# Reshaping a nanobody interface with a DUF4286 protein

## The starting design

The starting design is a nanobody modelled against a DUF4286 domain-containing protein from Parapedobacter, with its three binding loops spread over a helix, a strand and nearby loops of the target. All structures and outcomes here are computed, and none has been tested by experiment.

Target sequence: MYLYNATLIAESDIGETVRTYLTERLVYEAEGGGTDLFFLEMLDSPHDGVTYCIQLRAENRDAITLFQETHLAAIRTQLETAYAGKILFFDSIMKYLNS

Starting nanobody: QVQLVESGGGLVQAGGSLRLSCAASGSFRSILRMGWYRQAPGKQREVVATSSDRGVTGYADSVKGRFTISRDNDKNTVDLQMNNLKPEDTADYYCRAFALINPQYPESYWGQGTQVTVSS

Predicted complex (target, then binder):
Amino acid sequence: MYLYNATLIAESDIGETVRTYLTERLVYEAEGGGTDLFFLEMLDSPHDGVTYCIQLRAENRDAITLFQETHLAAIRTQLETAYAGKILFFDSIMKYLNS
Amino acid sequence: QVQLVESGGGLVQAGGSLRLSCAASGSFRSILRMGWYRQAPGKQREVVATSSDRGVTGYADSVKGRFTISRDNDKNTVDLQMNNLKPEDTADYYCRAFALINPQYPESYWGQGTQVTVSS
């Protein structure tokens, strides 16, 4: 069992627009999806702007790779092109140790 | 810690060209966005050009079509090709990088700057 976390930091002036885009984009995976996919805002972030997280709980790393290469790649292309210089993106994969 | 070292500044006549280079070194997990900023005497520091780690670029309106940012992720360098230079481009130019040291928190680093003087 793995947790994939993608963090996106958007400058304040685009924060609401980015939120709207991500909300709509992630809803569209929706038949049967969304059970293991979470869209979150990080509270009390030490960084200026708005910090969003996209999390995927997955049985195996292949499911994470597929998500990265399909949905996440498209999201990054759209946002980084539209808002060049206003987006920071980074991610991590974690393994559950207590299950 | 990340160290940023700029080079390539100097004196040039209007209409001329310069190429700035910045190299990142030190201890980091990854380098995220890099960019060039400038500060003229008595003015606030302003963004000139940025490049994401995927090579997506952005430019200030005042430099579009004249300046080109390029990035080498293998060498962790970012260059700024400045063409058709104008006296108003005279400033200290600073490299900036966002680096992931902690897997959850990017940090911003600045170089010491390189002076560009464009004479009319």

Numbering runs sequentially along each chain and follows no antibody scheme. In CDR1, Leu32 lies against the target's strand residues Leu88 and Phe90, while Arg33 hydrogen-bonds to the backbone of its Ile87. CDR2 faces the helix, where the nanobody's Asp53 and Arg54 form salt bridges with target Arg76 and Glu80, respectively. In CDR3, Phe98 and Leu100 rest on the strand, and Tyr105 and Pro106 reach the loop carrying target His47.

Each candidate edits the nanobody and is compared with the parent sequence, the best design so far.

## Gly58 to Phe and Leu100 to Ala

Gly58 in CDR2 grazes target Ala84, and Leu100 rests on target Phe90. With both edited, predicted affinity falls sharply, and no reliable pose emerges. A phenyl ring may not fit where glycine sat, and alanine would cover less of Phe90, but the effects cannot be separated.

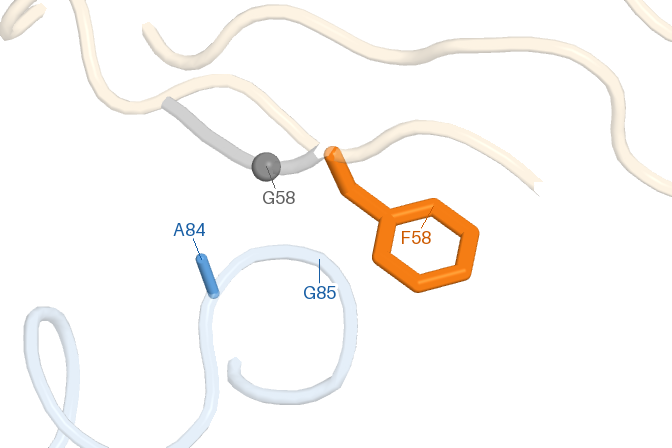
Gly58 to Phe near target Ala84 and Gly85, with the old side chain in gray, the new one in orange and target residues in blue. Only one of the repeated predictions is pictured each time, with dashes for its possible hydrogen bonds; the text goes by what most predictions agree on, which may be fewer bonds.

## Arg33 to Glu

Arg33 touches target Gly85 and Leu88 besides bonding to the Ile87 backbone. In the glutamate variant, predicted recognition is intact, and the parent sequence stands. Glu33 keeps only the Gly85 contact, so arginine's charge and hydrogen bond appear dispensable here.

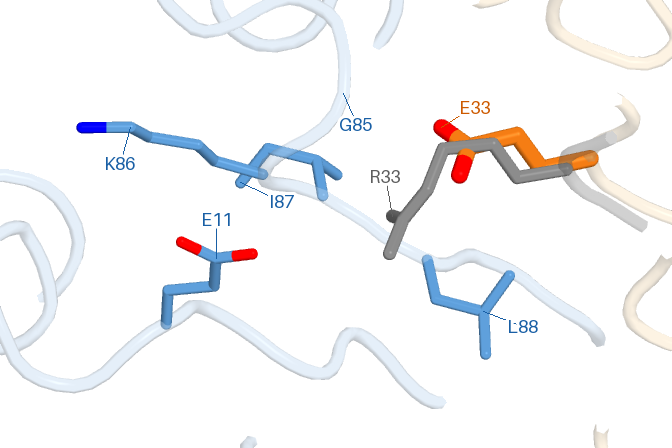
Arg33 to Glu beside target Gly85, Ile87 and Leu88.

## Val56 to Arg

Val56 in CDR2 sits against target Glu80. Arginine here greatly weakens predicted affinity, leaving the complex without a dependable model. Although it could in principle pair with Glu80, it may bring too much positive charge near target Arg76 and the nanobody's own Arg54.

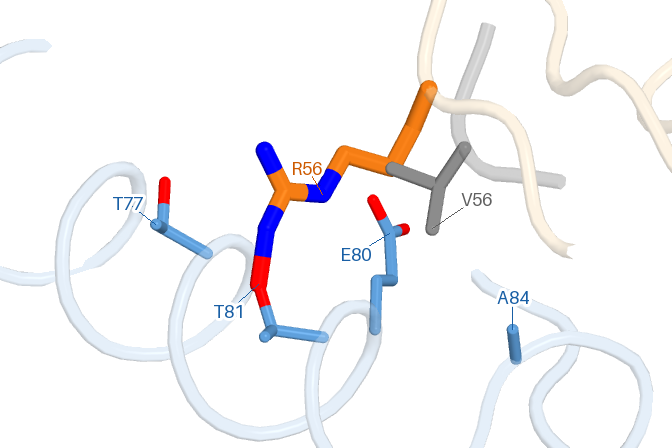
Val56 to Arg near target Thr77, Glu80 and Thr81.

## Arg33 to Gln and Pro106 to Val

Consider Arg33, on the target's strand, together with Pro106, which touches target Ile9, His47 and Phe90. Predicted affinity rises, and this candidate becomes the parent sequence. Gln33 retains contact with Leu88, while Val106 stays on Phe90 and forms a backbone hydrogen bond to His47. Replacing proline frees a backbone amide, which may help, though neither edit is tested alone.

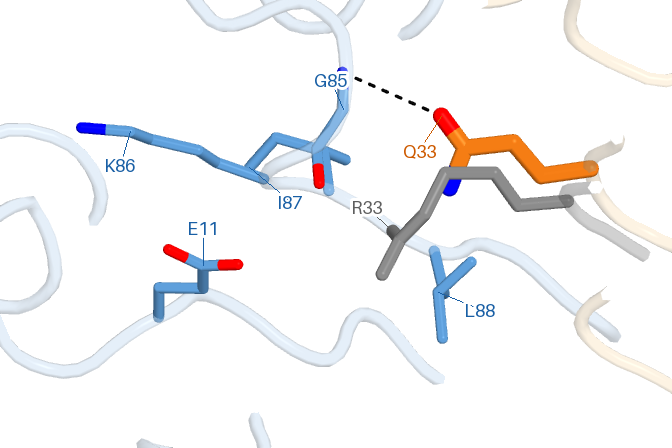
Arg33 to Gln beside target Gly85, Ile87 and Leu88.

## Val56 to Met

Val56 now contacts target Glu80 and Thr81. In the methionine variant, modelled recognition is essentially unchanged, and the edit is not kept. Met56 meets the same residues, suggesting that a longer uncharged chain fits but finds nothing extra.

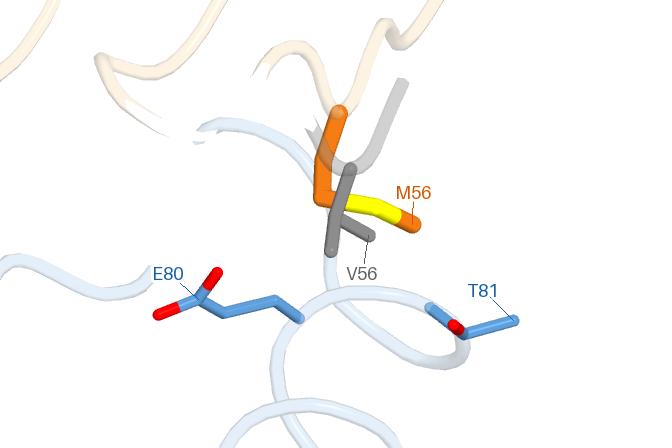
Val56 to Met against target Glu80 and Thr81.

## Leu32 to Phe, Ser52 to Gly and Gly58 to His

Leu32 lies on target Phe90, Ser52 in CDR2 hydrogen-bonds to target Glu80, and Gly58 brushes target Ala84. These edits together weaken predicted affinity severely, and no trustworthy pose remains. Losing the serine hydroxyl or crowding either site with a ring could be responsible.

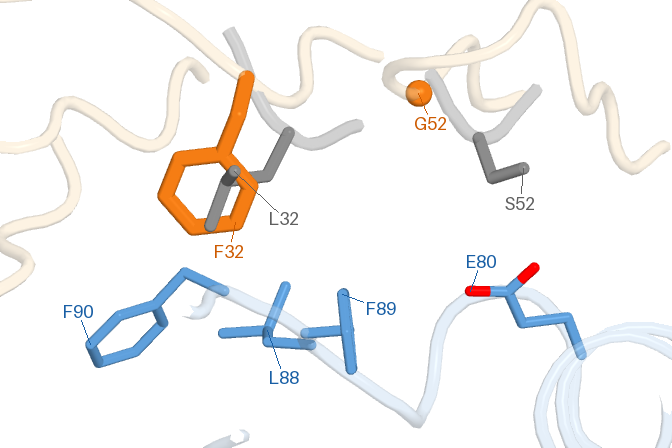
Leu32 to Phe and Ser52 to Gly, with target Glu80, Leu88 and Phe90.

## Val56 to Ile, Thr57 to Pro and Val106 to Pro

Val56 touches target Glu80 and Thr81, Thr57 has no stable partner, and Val106 meets target His47 and Phe90. Predicted affinity is neither raised nor lowered, so the parent sequence stays. Ile56 spans target Arg76, Thr77 and Glu80, and Pro57 skims the helix. Pro106 contacts target His47, Leu88 and Phe90 without the backbone bond, while the nanobody's Gln33 and Thr50 lose their contacts. Gains and losses may cancel.

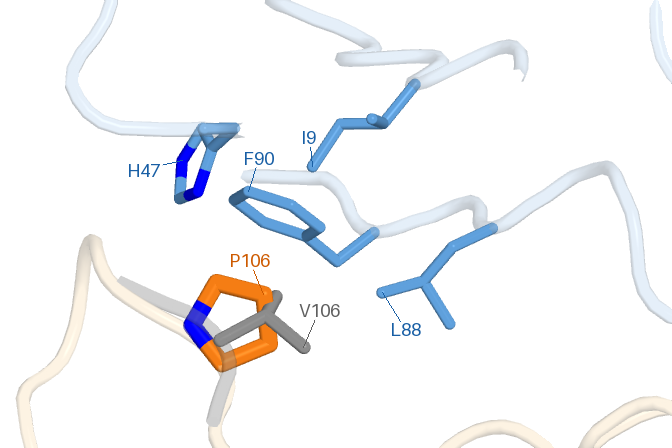
Val106 to Pro among target Ile9, His47, Leu88 and Phe90.

## Leu100 to Gln

Leu100 covers part of target Phe90. With glutamine, predicted recognition is preserved, and the edit is set aside. Gln100 only grazes the ring, which suggests that close hydrophobic contact here is not essential.

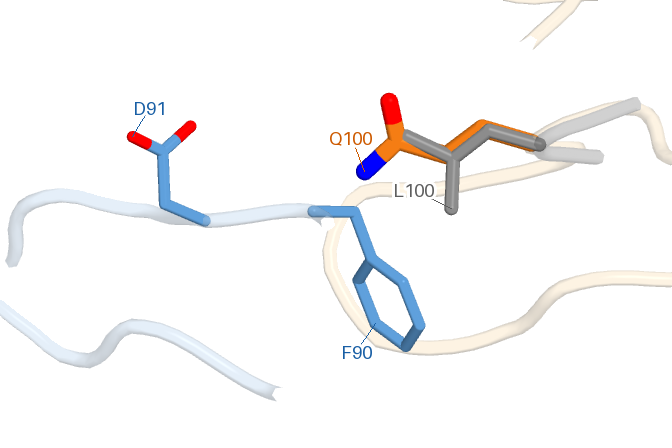
Leu100 to Gln near target Phe90 and Asp91.

## Leu32 to Ile

Leu32 also rests on target Phe90. Its isomer improves predicted affinity and is carried forward. Ile32 contacts both target Leu88 and Phe90. Elsewhere, Val56 gains target Thr77 and Thr50 loses target Gly85. Since size and polarity hardly change, branching nearer the backbone probably suits this flat, nonpolar strand surface.

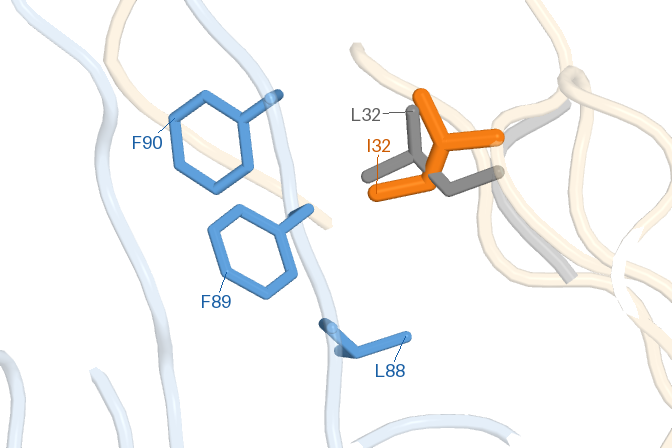
Leu32 to Ile over target Leu88, Phe89 and Phe90.

## Ser30 to Arg and Leu100 to Arg

Consider Ser30 in CDR1, which makes no lasting contact, and Leu100, on target Phe90. With arginine at both, predicted affinity stays level, and neither edit is retained. Arg30 finds no partner. Arg100 keeps Phe90 and hydrogen-bonds to the backbone of target Asp91 and to Ser92, perhaps only repaying the cost of shedding water.

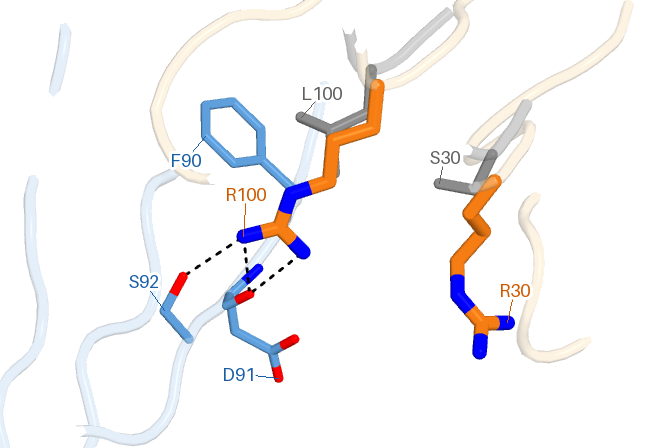
Leu100 to Arg and Ser30 to Arg, with target Phe90, Asp91 and Ser92.

## Ile32 to Trp and Val106 to Ser

Ile32 contacts target Leu88 and Phe90, and Val106 contacts Phe90 while bonding to target His47. In this variant, predicted recognition is far poorer, with no credible pose. Tryptophan may be too bulky, and serine offers little nonpolar surface, so either could disturb the packing around Phe90.

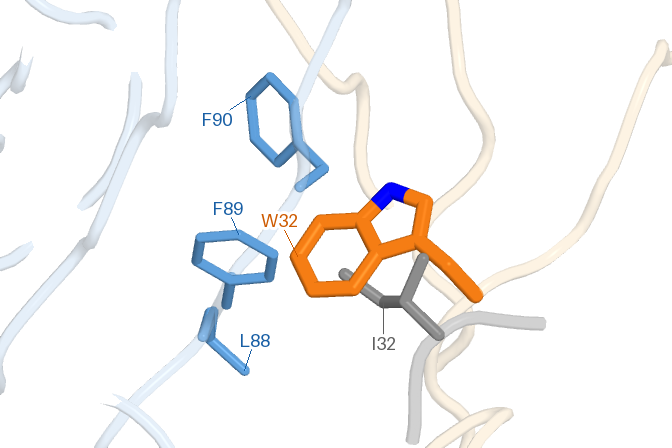
Ile32 to Trp at target Leu88, Phe89 and Phe90.

## Thr50 to Val

Thr50 in CDR2 lightly touches target Ala84 and Gly85. Exchanging its hydroxyl for a methyl group weakens predicted affinity, and the edit is dropped. Val50 actually lies more firmly against both residues, so the contacts do not explain the loss. The hydroxyl may suit the exposed backbone of this loop.

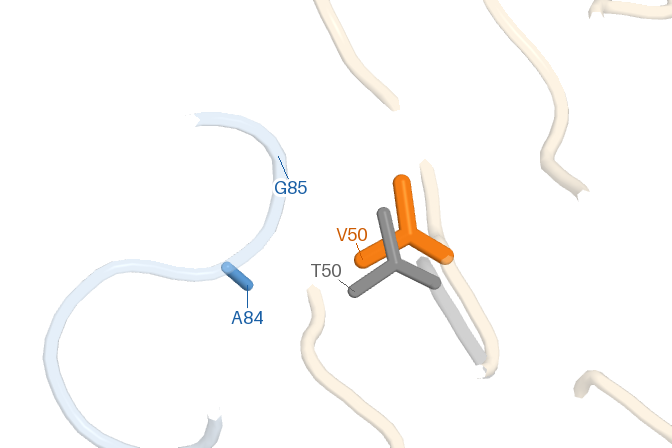
Thr50 to Val beside target Ala84 and Gly85.

## Thr57 to Gln, Tyr59 to Ile and Leu100 to Met

Thr57 brushes target Glu80 and Thr81, Tyr59 brushes target Ala84, and Leu100 sits on target Phe90. Relative to the parent sequence, predicted affinity is lowered. Each replacement keeps its predecessor's contacts, and Val106 even gains target Leu88, leaving the cause unclear.

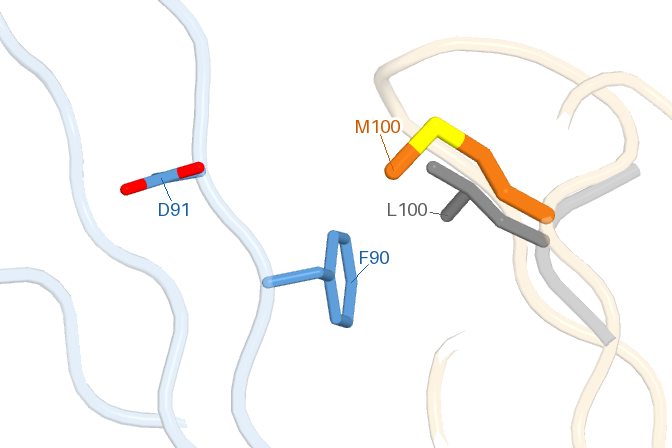
Leu100 to Met near target Phe90 and Asp91.

## Leu100 to Arg

Here Leu100, on target Phe90, is edited alone. Computed recognition is about the same, and the parent sequence stands. Arg100 lies on the ring and bonds to the backbone of target Asp91, apparently an even trade for leucine.

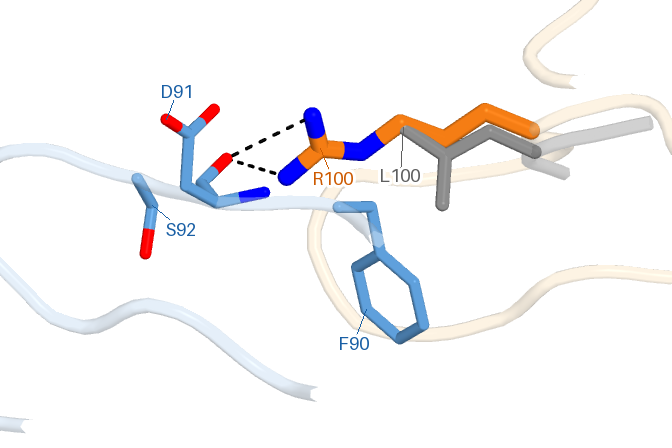
Leu100 to Arg with target Phe90, Asp91 and Ser92.

## Asp53 to Gln, Arg54 to Gln and Val56 to Gln

Asp53 forms a salt bridge with target Arg76, Arg54 lies against that residue despite their like charges, and Val56 touches target Thr77 and Glu80. These edits leave predicted affinity as it is and are not adopted. Gln53 disengages, while Gln54 and Gln56 hydrogen-bond to Arg76. The backbone of Thr57 gains a bond to target Thr81, and Ser52 loses its bond to Glu80. Relieved repulsion and new hydrogen bonds may offset the lost salt bridge.

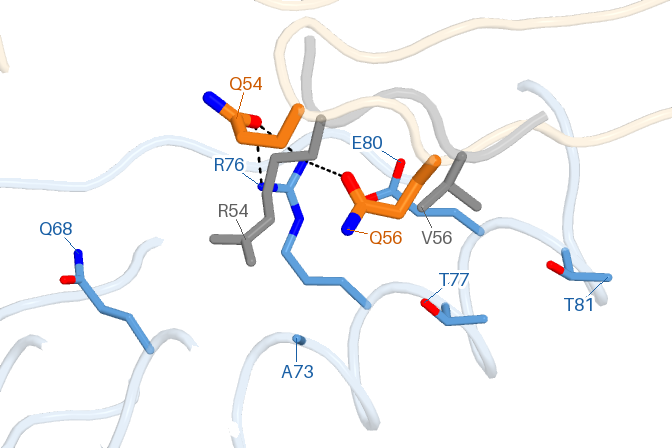
Val56 to Gln and Arg54 to Gln near target Arg76, Thr77 and Glu80.

## Val56 to Ile, Ala99 to Val and Leu100 to Arg

Val56 contacts target Thr77 and Glu80, Ala99 in CDR3 has no steady partner, and Leu100 contacts target Phe90. Predicted affinity is raised, and this candidate becomes the parent sequence. Ile56 extends to target Arg76, Val99 remains off the target, and Arg100 adds its bond to the backbone of target Asp91. Because Arg100 alone was neutral, the gain may involve fuller packing on the helix, a change in CDR3 shape, or the combination.

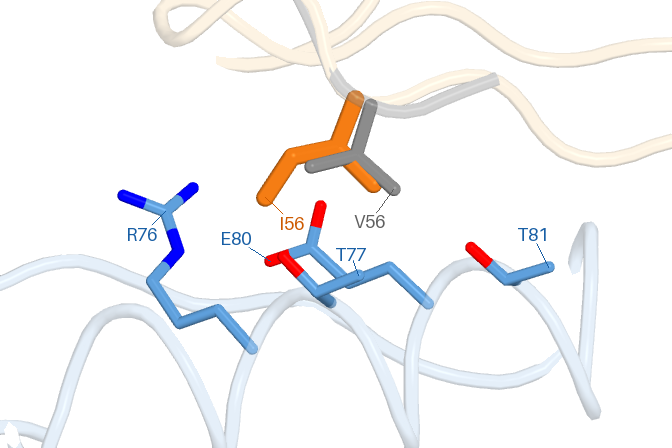
Val56 to Ile against target Arg76, Thr77, Glu80 and Thr81.

## Gly58 to Ala

Gly58 skims target Glu80, Thr81 and Ala84. In the alanine variant, predicted recognition is intact, though the edit is not kept. Ala58 settles against Thr81 and Ala84, while Ser52 loses its bond to Glu80. There seems to be room for a methyl group, without net benefit.

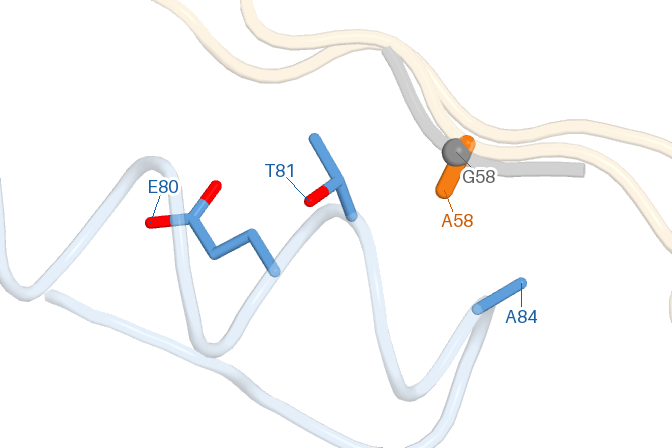
Gly58 to Ala near target Glu80, Thr81 and Ala84.

## Gln33 to Arg and Arg100 to Leu

Gln33 touches target Leu88 and now bonds to the backbone of target Ile87, while Arg100 engages target Phe90 and Asp91. Restoring both starting residues greatly weakens predicted affinity. Arg33 bonds to the backbones of target Gly85 and Ile87, and Leu100 keeps only Phe90. The nanobody's Val47 loses Gly85, and Ser52 loses target Glu80. Since leucine and arginine at position 100 were interchangeable earlier, the longer Arg33 may be displacing the nanobody, but this candidate does not isolate it.

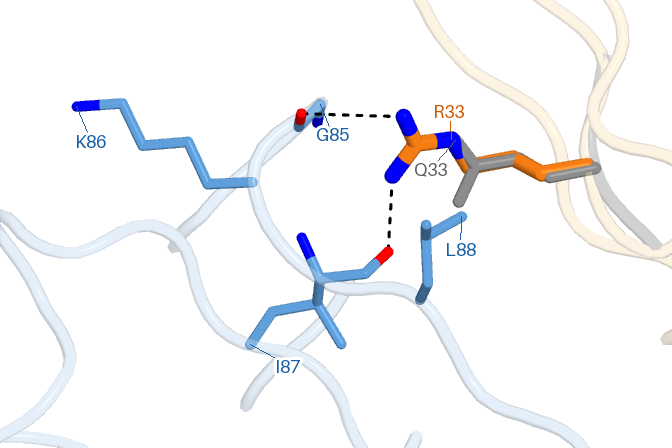
Gln33 to Arg beside target Gly85, Ile87 and Leu88.

## Ser30 to Arg

Consider Ser30, which has no steady contact with the target. With arginine, predicted affinity is neither raised nor lowered, and the parent sequence stays. Arg30 is equally unengaged, probably lying outside the interface.

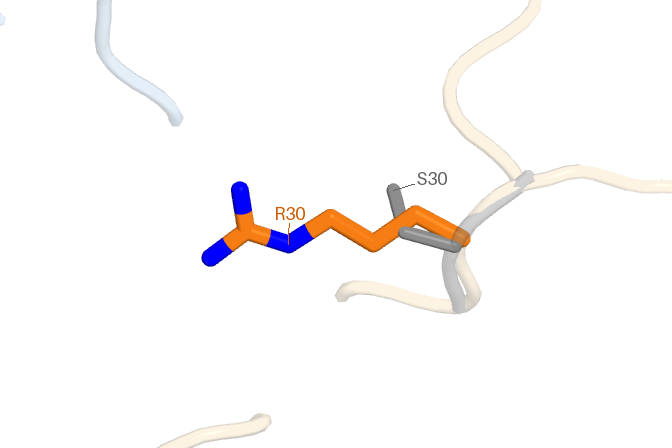
Ser30 to Arg, with no target residue close enough to be drawn.

## The resulting design

The best design is the candidate that introduced Ile56, Val99 and Arg100, inheriting Ile32, Gln33 and Val106. Its interface is modelled with confidence, and its predicted binding is far better than the starting design's.

Final nanobody: QVQLVESGGGLVQAGGSLRLSCAASGSFRSIIQMGWYRQAPGKQREVVATSSDRGITGYADSVKGRFTISRDNDKNTVDLQMNNLKPEDTADYYCRAFVRINPQYVESYWGQGTQVTVSS

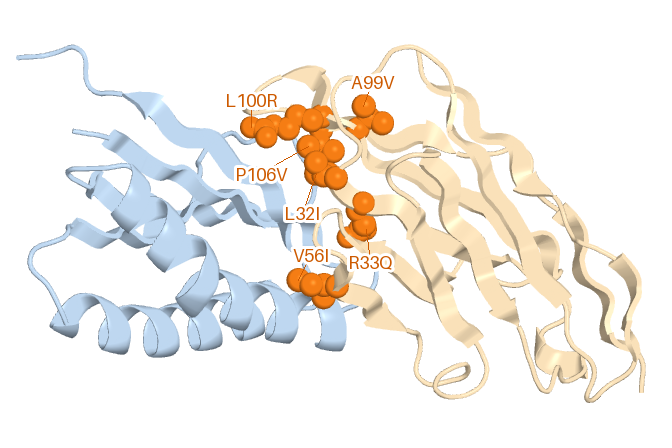
The final complex, with the target in pale blue, the nanobody in pale orange and side chains that differ from the start as orange spheres.

## What this target asks of a binder

The predictions favor compact hydrophobic residues around target Leu88 and Phe90. Isoleucine at nanobody position 32 is the best-supported choice, accompanied by Phe98 and Val106, with Tyr105 against target Pro46 and His47. Glutamine is favored at position 33, where it can bond to the target's backbone, although its benefit is never isolated. Position 100 accepts leucine, glutamine or arginine.

On the helix bearing target Arg76 and Glu80, the models favor an uncharged residue at nanobody position 56, isoleucine in the best design, with polar neighbors at 52 to 54. The salt bridge there appears replaceable by hydrogen bonds. Near target Ala84 and Gly85, the nanobody's Val47 supplies framework contact, threonine is preferred to valine at 50, and glycine or alanine fits at 58.

The predictions argue most clearly against arginine at nanobody position 56. Rings at 32 or 58 also warrant caution, since every candidate carrying one loses a reliable pose, though always alongside other edits. Added contacts alone do not ensure better predicted binding.